# Fitting a nanobody to a bacterial zinc-binding dehydrogenase

How does a binder grip a surface that mixes greasy side chains, negative charges and bare backbone? Covering hydrophobic groups is usually favourable, but a polar group that loses its water needs a new partner. This site on a bacterial zinc-binding dehydrogenase poses that problem across helices, loops and an exposed strand.

Target sequence: MAASVKSLYKVPDDMDLEYAANIDPLSIALYTVNRSRFEPGDDVLIMGTGPQGLMAQLCAQAMGAGRVIIAGSGERLDLAVKLGAIGINYRDTNVVDAVHDLTGGLGVPRVLECAGTVQAIQQACLAAAKGGVVSMIGIPHADPSLPIKRMVLDEVELVGNRANPNTAQPAIAMLAEGRVDLKPLLSHRFPLSDFATALDIYEGRKDGAMKVAIKPN

Starting nanobody: QVQLVETGGGLVQAGGSLRLSCVASGGTLIIIYMGWFRQAPGKERDFVAGINWGGGRTYYQDSVKGRFTISRDNAKNTVYLQMNSLKPEDTAVYYCKATQYDGRTRYIKGPVWGRGTLVTVSS

Co-folded model of the target and the binder:
């Protein structure tokens, strides 16, 4: 089978190839933030500390988030907290209660659902403030029962996401400018497959920039 | 580890008043929220009133608005619930709740619950 090049991105000549391999997942995370109608200064709740959740945290912070609150467990949650988030360990703390206690009962204006579980989606919808937006990239194995009455009365929006290359160039710019630093994520012993997508790495130059495509393993 | 001790419960006639106190003691973490919940026999624990510690914002269940007032004394790490115009349906065990924040680790910790104080409102 011939390797498929689905997207070509212009990257600076001096960008580390390991960082370039993560443009696609970083682009997805940035799109997830944008779909929440994020504004600088917004408090953000992130459900899940997988690669998408951690990259979404870095994107939100680079875009000028207020407080970044993240729910997860284990070493990935510890990393998120070390990088400046307020942590909620869902194994010992109810996420919705913690968010409400921290926010004086108001909830948060932006929730990024990156865990993809029925419970996380339900919690995201409950933790969102009046008029808040839940931006969902996680795909659950079953459709969740949603708190529809609350969402109607408090005008909570739930929006879906799908990978979109329109955020690739902004993601490249954030990496190149050092506004997002992926080193802590890569050195935390996450398997490369957790971050990189199955794309070919294609080393070439056009108009003074290297184009990269990541080959599936 | 913070400990919460509620006082002020008792028997009162309908229309009367009670003032509950909850003292937080021990522990080294920052309190970010304290509030009151109540549980009648055979029912779930219900939110009554809460106060955000940082900004002092208060909020109430609709059924107690105008009758109950939550307040705090930061120096004593104490929250109060002034309950006026009491009704028989206010009869319950009232529990104090606290949520904390560990500034060193940046984790939210909680909830911590008190043992409760019984309020009985007779007709």
């Amino acid at each position: 089978m011939a390797a498929s090049v689905k997207s070509l991105y212009k990257v600076p000549d001096d960008m580390d190839l390991e960082y370039a391999a993560n443009i696609d997942p970083l682009s997805i995370a940035l799109y997830t933030v944008n779909r929440s109608r994020f504004e600088p200064g917004d408090d953000v709740l992130i459900m899940g500390t997988g690669p998408q959740g951690l990259m979404a945290q870095l994107c939100a912070q680079a875009m000028g988030a207020g407080r970044v609150i993240i729910a997860g467990s284990g070493e990935r949650l510890d990393l998120a907290v070390k990088l400046g988030a307020i942590g909620i360990n869902y194994r010992d703390t109810n996420v919705v209660d913690a968010v409400h206690d921290l926010t004086g009962g108001l909830g948060v204006p932006r929730v990024l659902e990156c865990a993809g579980t029925v419970q996380a989606i339900q919690q995201a919808c409950l933790a969102a403030a009046k008029g808040g937006v839940v931006s969902m990239i996680g795909i659950p194995h079953a459709d969740p029962s949603l708190p529809i009455k609350r969402m109607v009365l408090d005008e909570v929006e739930l929006v879906g996401n799908r990978a979109n290359p329109n955020t690739a160039q902004p993601a490249i710019a954030m990496l190149a400018e050092g506004r997002v630093d992926l080193k802590p994520l890569l050195s935390h012993r996450f398997p490369l497959s957790d971050f990189a997508t199955a794309l070919d790495i294609y080393e070439g130059r056009k108009d003074g920039a290297m184009k990269v495509a990541i080959k599936p393993n | 580890q913070v400990q919460l001790v509620e006082t002020g419960g008792g028997l009162v006639q309908a229309g009367g008043s009670l003032r509950l106190s909850c003292v937080a003691s021990g522990g080294t973490l920052i309190i970010i929220y304290m509030g009151w919940f109540r549980q009648a026999p055979g029912k779930e624990r219900d939110f009554v009133a809460g106060i955000n510690w940082g900004g002092g914002r208060t909020y109430y269940q609709d059924s107690v608005k105008g009758r109950f007032t939550i307040s705090r004394d930061n120096a004593k790490n104490t929250v109060y619930l002034q309950m006026n115009s009491l009704k028989p349906e206010d009869t319950a065990v009232y529990y104090c709740k606290a949520t904390q924040y560990d500034g060193r680790t940046r984790y939210i910790k909680g909830p911590v619950w008190g043992r409760g104080t019984l309020v009985t409102v007779s007709s």

Every structure and binding effect here is computed rather than measured. Residues are numbered sequentially along each chain, not by an antibody scheme. Substitutions are always in the binder, and each mutant is built from and compared with the reference, the best design so far.

## The CDR3 strand and the CDR2 flank

Problem: Does Ile108Val with Lys109Gln compromise predicted binding?

Solution: Yes, severely, and no reliable pose emerges. In the reference, binder Ile108 pairs its backbone with target Gly87 and rests against target Ile86, Ile88, Ala98 and Leu102. Binder Lys109 has no lasting contact. Shortening the hydrophobic side chain may matter, but this mutant cannot separate the substitutions.

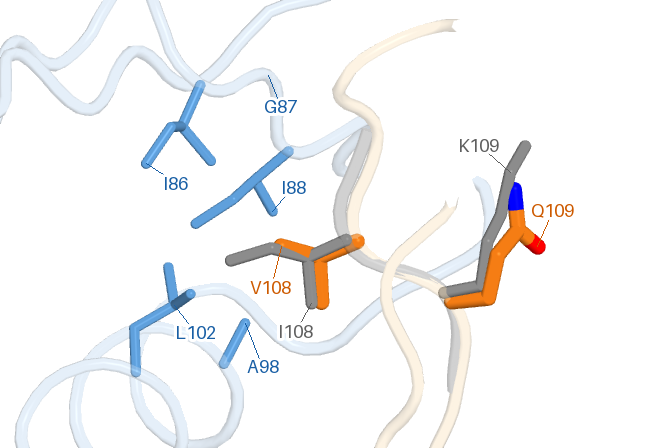
Ile108Val and Lys109Gln near target Ile86, Ile88, Ala98 and Leu102, with old side chains gray, new ones orange and target residues blue. Only one of the repeated predictions is pictured each time, with dashes for its possible hydrogen bonds; the description keeps to bonds found in a majority of the models.

Problem: Does Tyr59Asp with Lys97Asn improve predicted binding?

Solution: No, it makes binding far worse, with no dependable pose. Binder Tyr59 normally covers target Gly104 and Gly105, while binder Lys97 forms a salt bridge with target Asp101. Removing a positive charge and adding a negative one probably suits this acidic surface poorly.

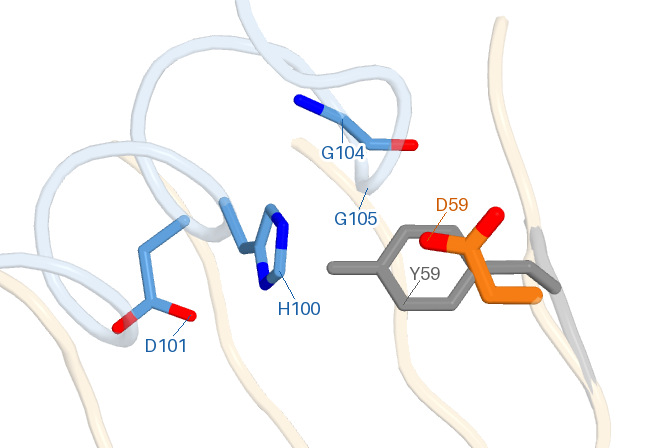
Tyr59Asp, laid onto the reference pose, near target Asp101, Gly104 and Gly105.

Problem: How does Ile108Val alone change predicted binding?

Solution: It erodes binding. Valine keeps the backbone pairing and touches target Ile88 and Leu102, but misses Ile86 and Ala98. Binder Tyr59 gains a hydrogen bond to the target Gly104 backbone. Valine seems to underfill the patch, and the milder loss suggests that Lys109Gln adds to the earlier drop.

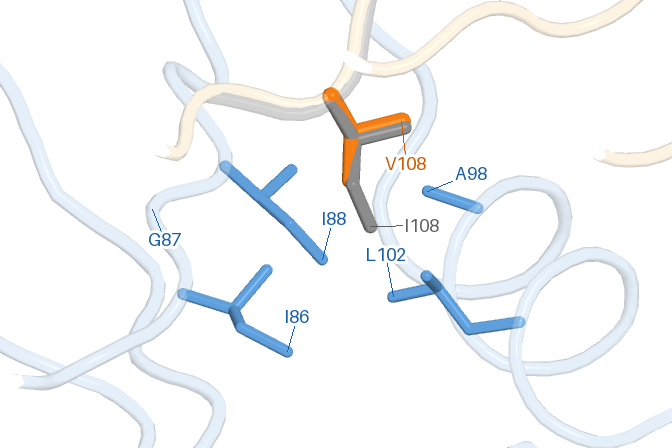
Ile108Val beside target Ile86, Gly87, Ile88, Ala98 and Leu102.

Problem: Does Tyr59Arg with Arg106Ile leave predicted binding unchanged?

Solution: No, it falls steeply, and the model cannot place the binder with confidence. In the reference, binder Arg106 lies against target Val81 and hydrogen-bonds to the backbone of Gly84 and Gly87. Isoleucine has no polar tip to offer, and position 59 loses its ring. Either could be responsible.

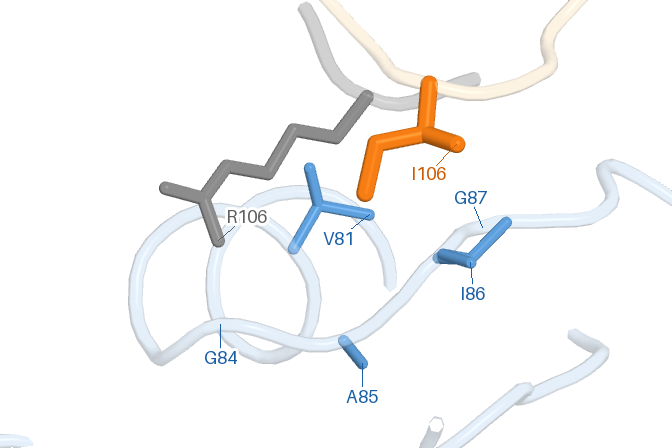
Arg106Ile, laid onto the reference pose, near target Val81, Gly84 and Gly87.

## The acidic helices and the glycine loop

Problem: Is Tyr33Trp with Tyr107Phe predicted to weaken or strengthen binding?

Solution: It weakens binding. Binder Phe107 still touches target Leu77, Val81 and Gly87, but lacks the hydroxyl that bonded to Asp78. Binder Trp33 adds a hydrogen bond to target Asp101, while Lys97 loses its salt bridge there. New contacts from binder Ile32 and Tyr59 apparently cannot offset the disturbance at these aspartates.

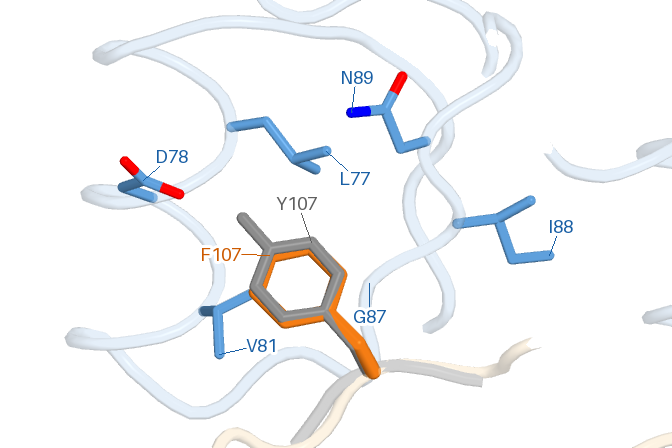
Tyr107Phe beside target Leu77, Asp78 and Val81.

Problem: What's the verdict on Trp53Leu with Arg57Asn?

Solution: Very unfavourable, with much weaker predicted binding and no trustworthy pose. Binder Arg57 normally reaches the target Gly104 backbone and leans on Leu106, which may be too far for asparagine. Binder Trp53 makes no consistent contact but could support CDR2's shape.

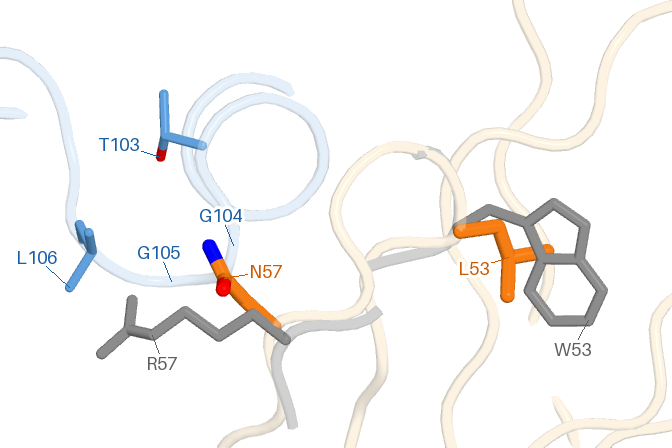
Arg57Asn and Trp53Leu near target Gly104, Gly105 and Leu106.

Problem: Does Tyr33Lys with Tyr107Ile compromise predicted binding?

Solution: Yes, badly, leaving the pose unresolved. Binder position 33 loses the ring that lies against target Asp101, and isoleucine at 107 cannot hydrogen-bond to the target Asp78 side chain. Both are plausible causes.

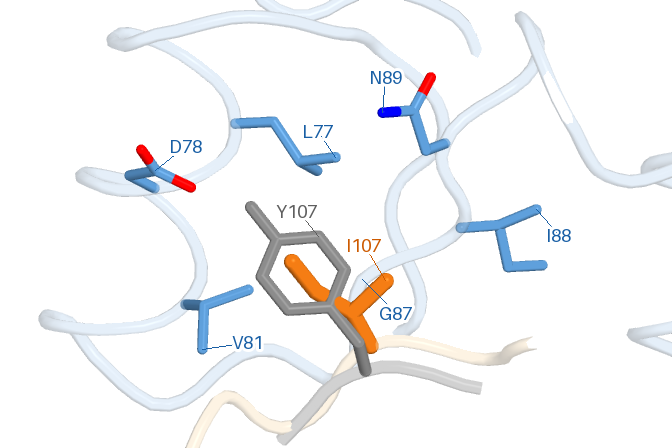
Tyr107Ile near target Leu77, Asp78 and Val81.

Problem: Does Tyr59Phe improve predicted binding?

Solution: No, it makes binding worse. The ring still covers target Gly104 and Gly105, though binder Ile108 slips off target Ala98. The contacts explain little, but the hydroxyl may help, since Tyr59 hydrogen-bonds to this loop in some other mutants.

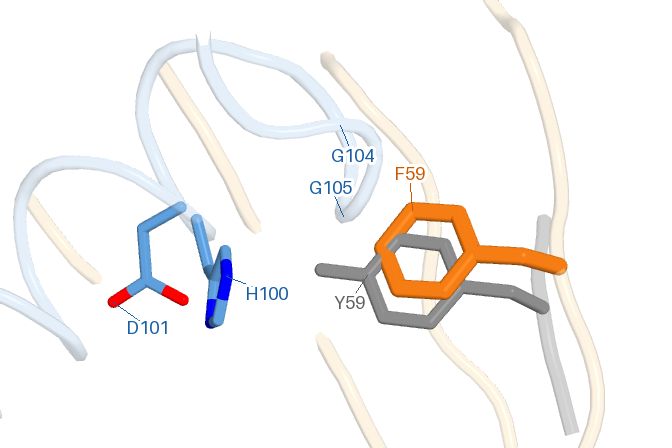
Tyr59Phe beside target Gly104 and Gly105.

Problem: Briefly, how does Asn52Leu with Tyr101Phe change predicted binding?

Solution: It boosts binding greatly, and this mutant becomes the reference. Binder position 52 gives up a hydrogen bond to the target Asp101 backbone, stays on Gly104 and now touches Thr103. Binder Phe101 meets target Ile86 as tyrosine does, while Ile108 loses Ala98 and Leu102. Burying less polar groups may be cheaper, but neither substitution can be credited alone.

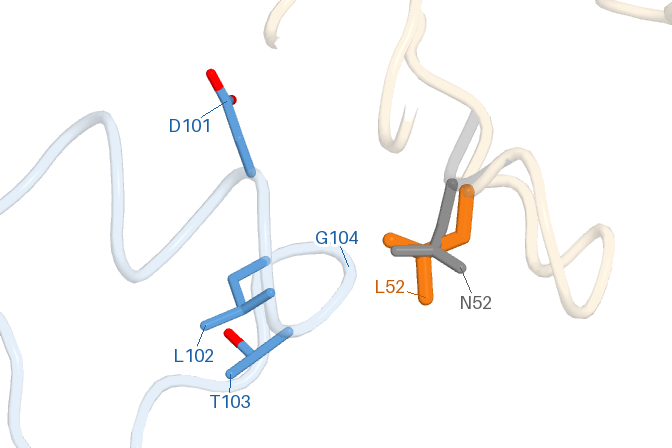
Asn52Leu beside target Asp101, Thr103 and Gly104.

## Around target Ile86, Ile88 and Leu102

Problem: Does Ile108Leu leave predicted binding unchanged?

Solution: No, it drops sharply. Leucine keeps the contacts with target Ile86, Gly87 and Ile88 and even adds Leu102, while binder Leu52 loses target Thr103. These shifts hardly explain so large a loss. Isoleucine branches next to the backbone, which favours strand geometry, so shape may matter as well as size.

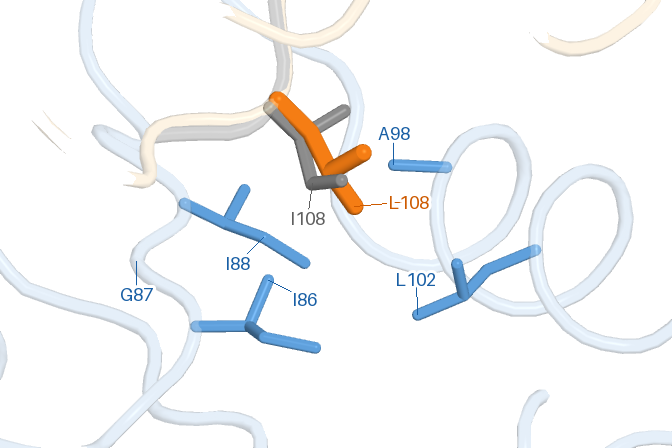
Ile108Leu beside target Ile86, Ile88, Ala98 and Leu102.

Problem: Is Ile32Ser expected to weaken or strengthen binding?

Solution: It weakens binding greatly, and no convincing pose remains. Binder Ile32 only grazes target Asp101 and Leu102 in the reference, so direct contact explains little. Its hydrophobic bulk may brace the neighbouring loops.

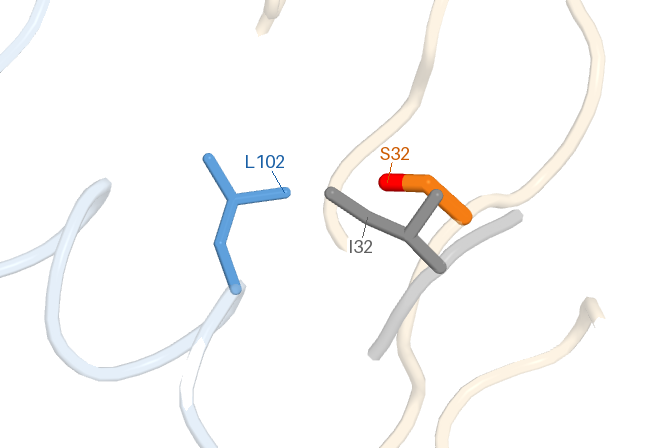
Ile32Ser near target Leu102.

Problem: What's the verdict on Arg57Asn with Ile108Val?

Solution: Unfavourable, with weaker predicted binding. Binder Asn57 loses arginine's hold on target Gly104 and Leu106. Binder Val108 keeps its backbone pairing and Ile88 contact, but trades target Ile86 for Leu102. Both shorter side chains could contribute.

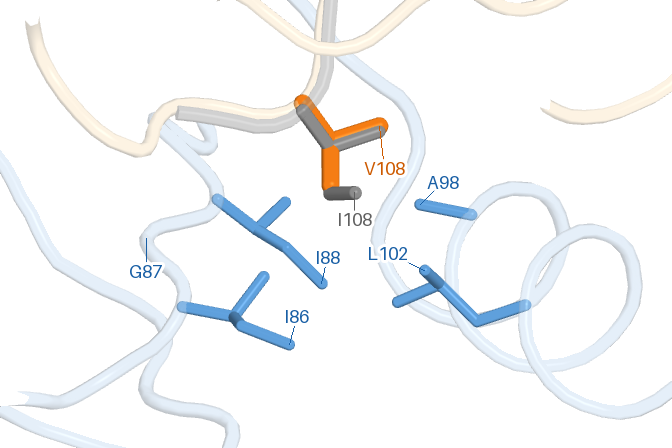
Ile108Val, from the double mutant, beside target Ile86, Ile88 and Leu102.

Problem: Does Ile108Val alone compromise predicted binding relative to this reference?

Solution: Yes. Valine again exchanges target Ile86 for Leu102, suggesting that it cannot span the patch. This substitution is enough to cause a loss, so the share due to Arg57Asn in the previous mutant stays uncertain.

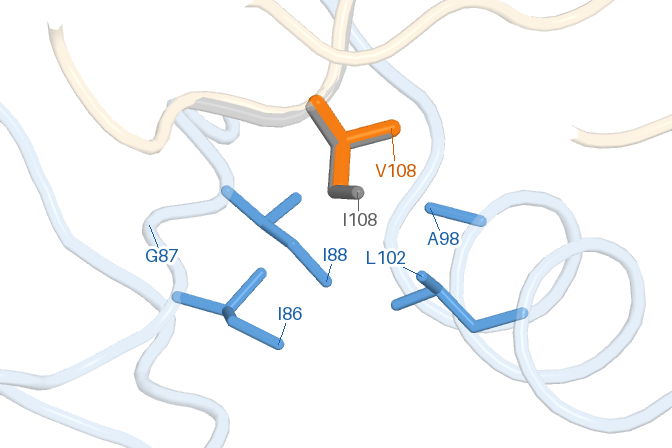
Ile108Val beside target Ile86, Gly87, Ile88 and Leu102.

## The strand and its acidic borders

Problem: Does Tyr33Phe with Tyr107Lys improve predicted binding?

Solution: Yes, and this mutant becomes the reference. Binder Lys107 replaces tyrosine's hydrogen bonding to target Asp78 with a salt bridge, keeping Leu77 and Gly87 but leaving Val81. Binder Phe33 stays against target Asp101, Ile108 regains Ala98, and Phe101 loses Ile86. Lysine's greasy stem and charged tip plausibly suit a leucine beside an aspartate, although Tyr33Phe may share the credit.

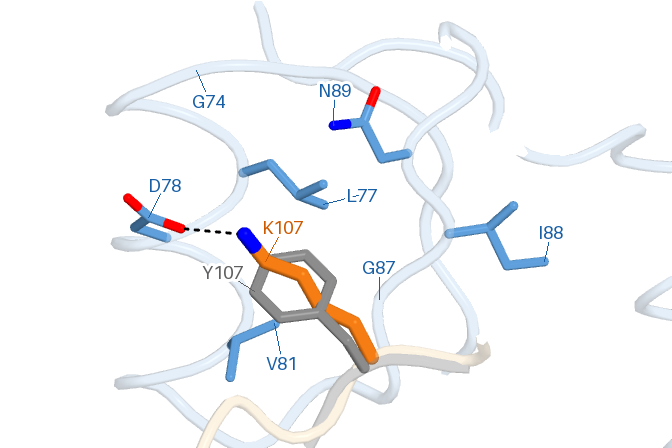
Tyr107Lys beside target Leu77, Asp78, Val81 and Gly87.

Problem: In short, how does Leu52Ile with Ile108Leu change predicted binding?

Solution: It erodes binding. Binder Ile52 still touches target Gly104, but Arg57 lets go of Gly104 and Leu106. Binder Leu108 loses target Leu102, which Ile32 picks up, and gains a backbone hydrogen bond to target Thr93. Altered branching may unsettle either site, and Ile108Leu has already proved costly alone.

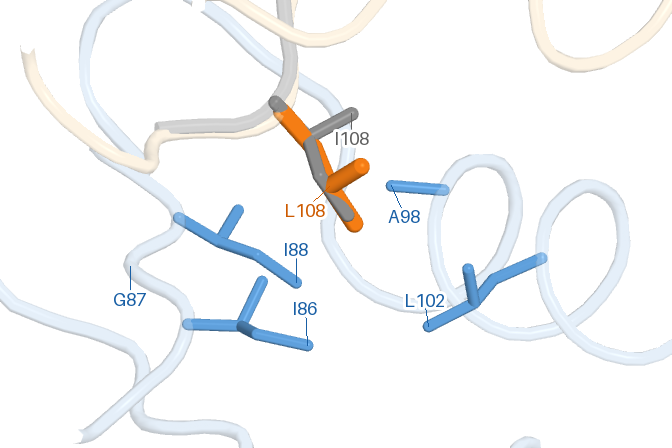
Ile108Leu, from the double mutant, beside target Ile86, Ile88, Ala98 and Leu102.

Problem: Does Gly110Pro leave predicted binding unchanged?

Solution: No, it goes up, and the substitution is kept. Binder Gly110 only brushes target Asp92 and Thr93, whereas proline rests against Asp92. Binder Leu52 also gains target Leu102. The proline ring adds surface and may stiffen CDR3 in its bound shape.

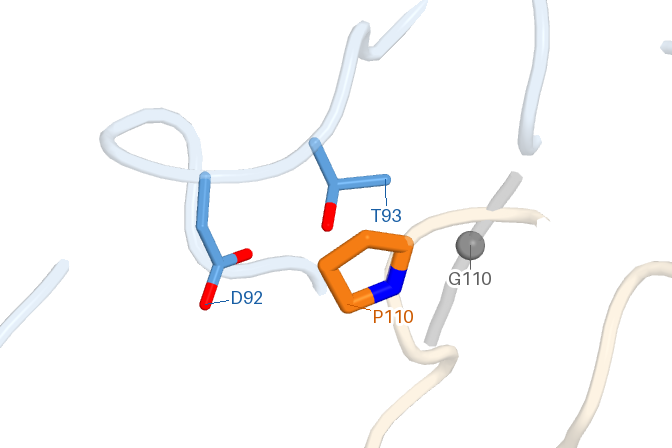
Gly110Pro beside target Asp92 and Thr93.

## The resulting interface

The best design carries Tyr33Phe, Asn52Leu, Tyr101Phe, Tyr107Lys and Gly110Pro. It has a confidently modelled interface and is predicted to bind far better than the starting nanobody.

Final sequence: QVQLVETGGGLVQAGGSLRLSCVASGGTLIIIFMGWFRQAPGKERDFVAGILWGGGRTYYQDSVKGRFTISRDNAKNTVYLQMNSLKPEDTAVYYCKATQFDGRTRKIKPPVWGRGTLVTVSS

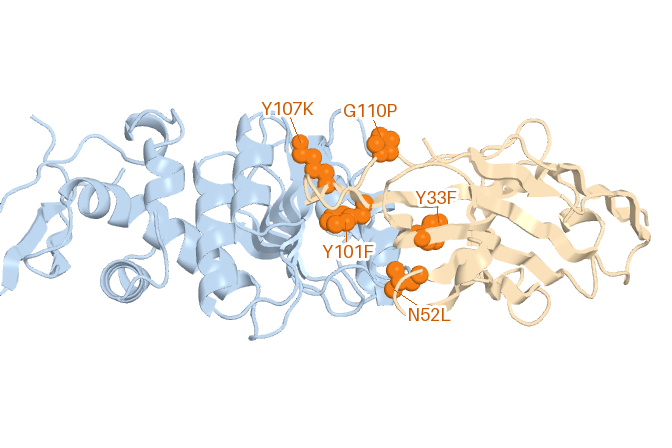
The whole final complex, with the target pale blue, the binder pale orange and side chains that differ from the start as orange spheres.

What does this target want? The predictions favour a CDR3 that pairs its backbone with target Gly87 through binder Arg106 and Ile108. Isoleucine suits 108 better than valine or leucine, covering target Ile86, Ile88, Ala98 and Leu102, and proline suits 110.

The favoured design also gives the helical aspartates polar partners: binder Lys107 for target Asp78, and binder Lys97 and Thr99 for target Asp101, with Phe33 alongside. At the target's glycine loop, it uses hydrophobic Leu52, long Arg57 and the hydroxyl-bearing ring of Tyr59. The preferences at 33, 52, 57, 97, 101, 106 and 107 come from paired substitutions and are less certain.

The predictions argue against purely nonpolar residues at binder position 107, removing the charges at 97 and 106, replacing Tyr59, and putting a small polar residue at 32, however light its contact looks.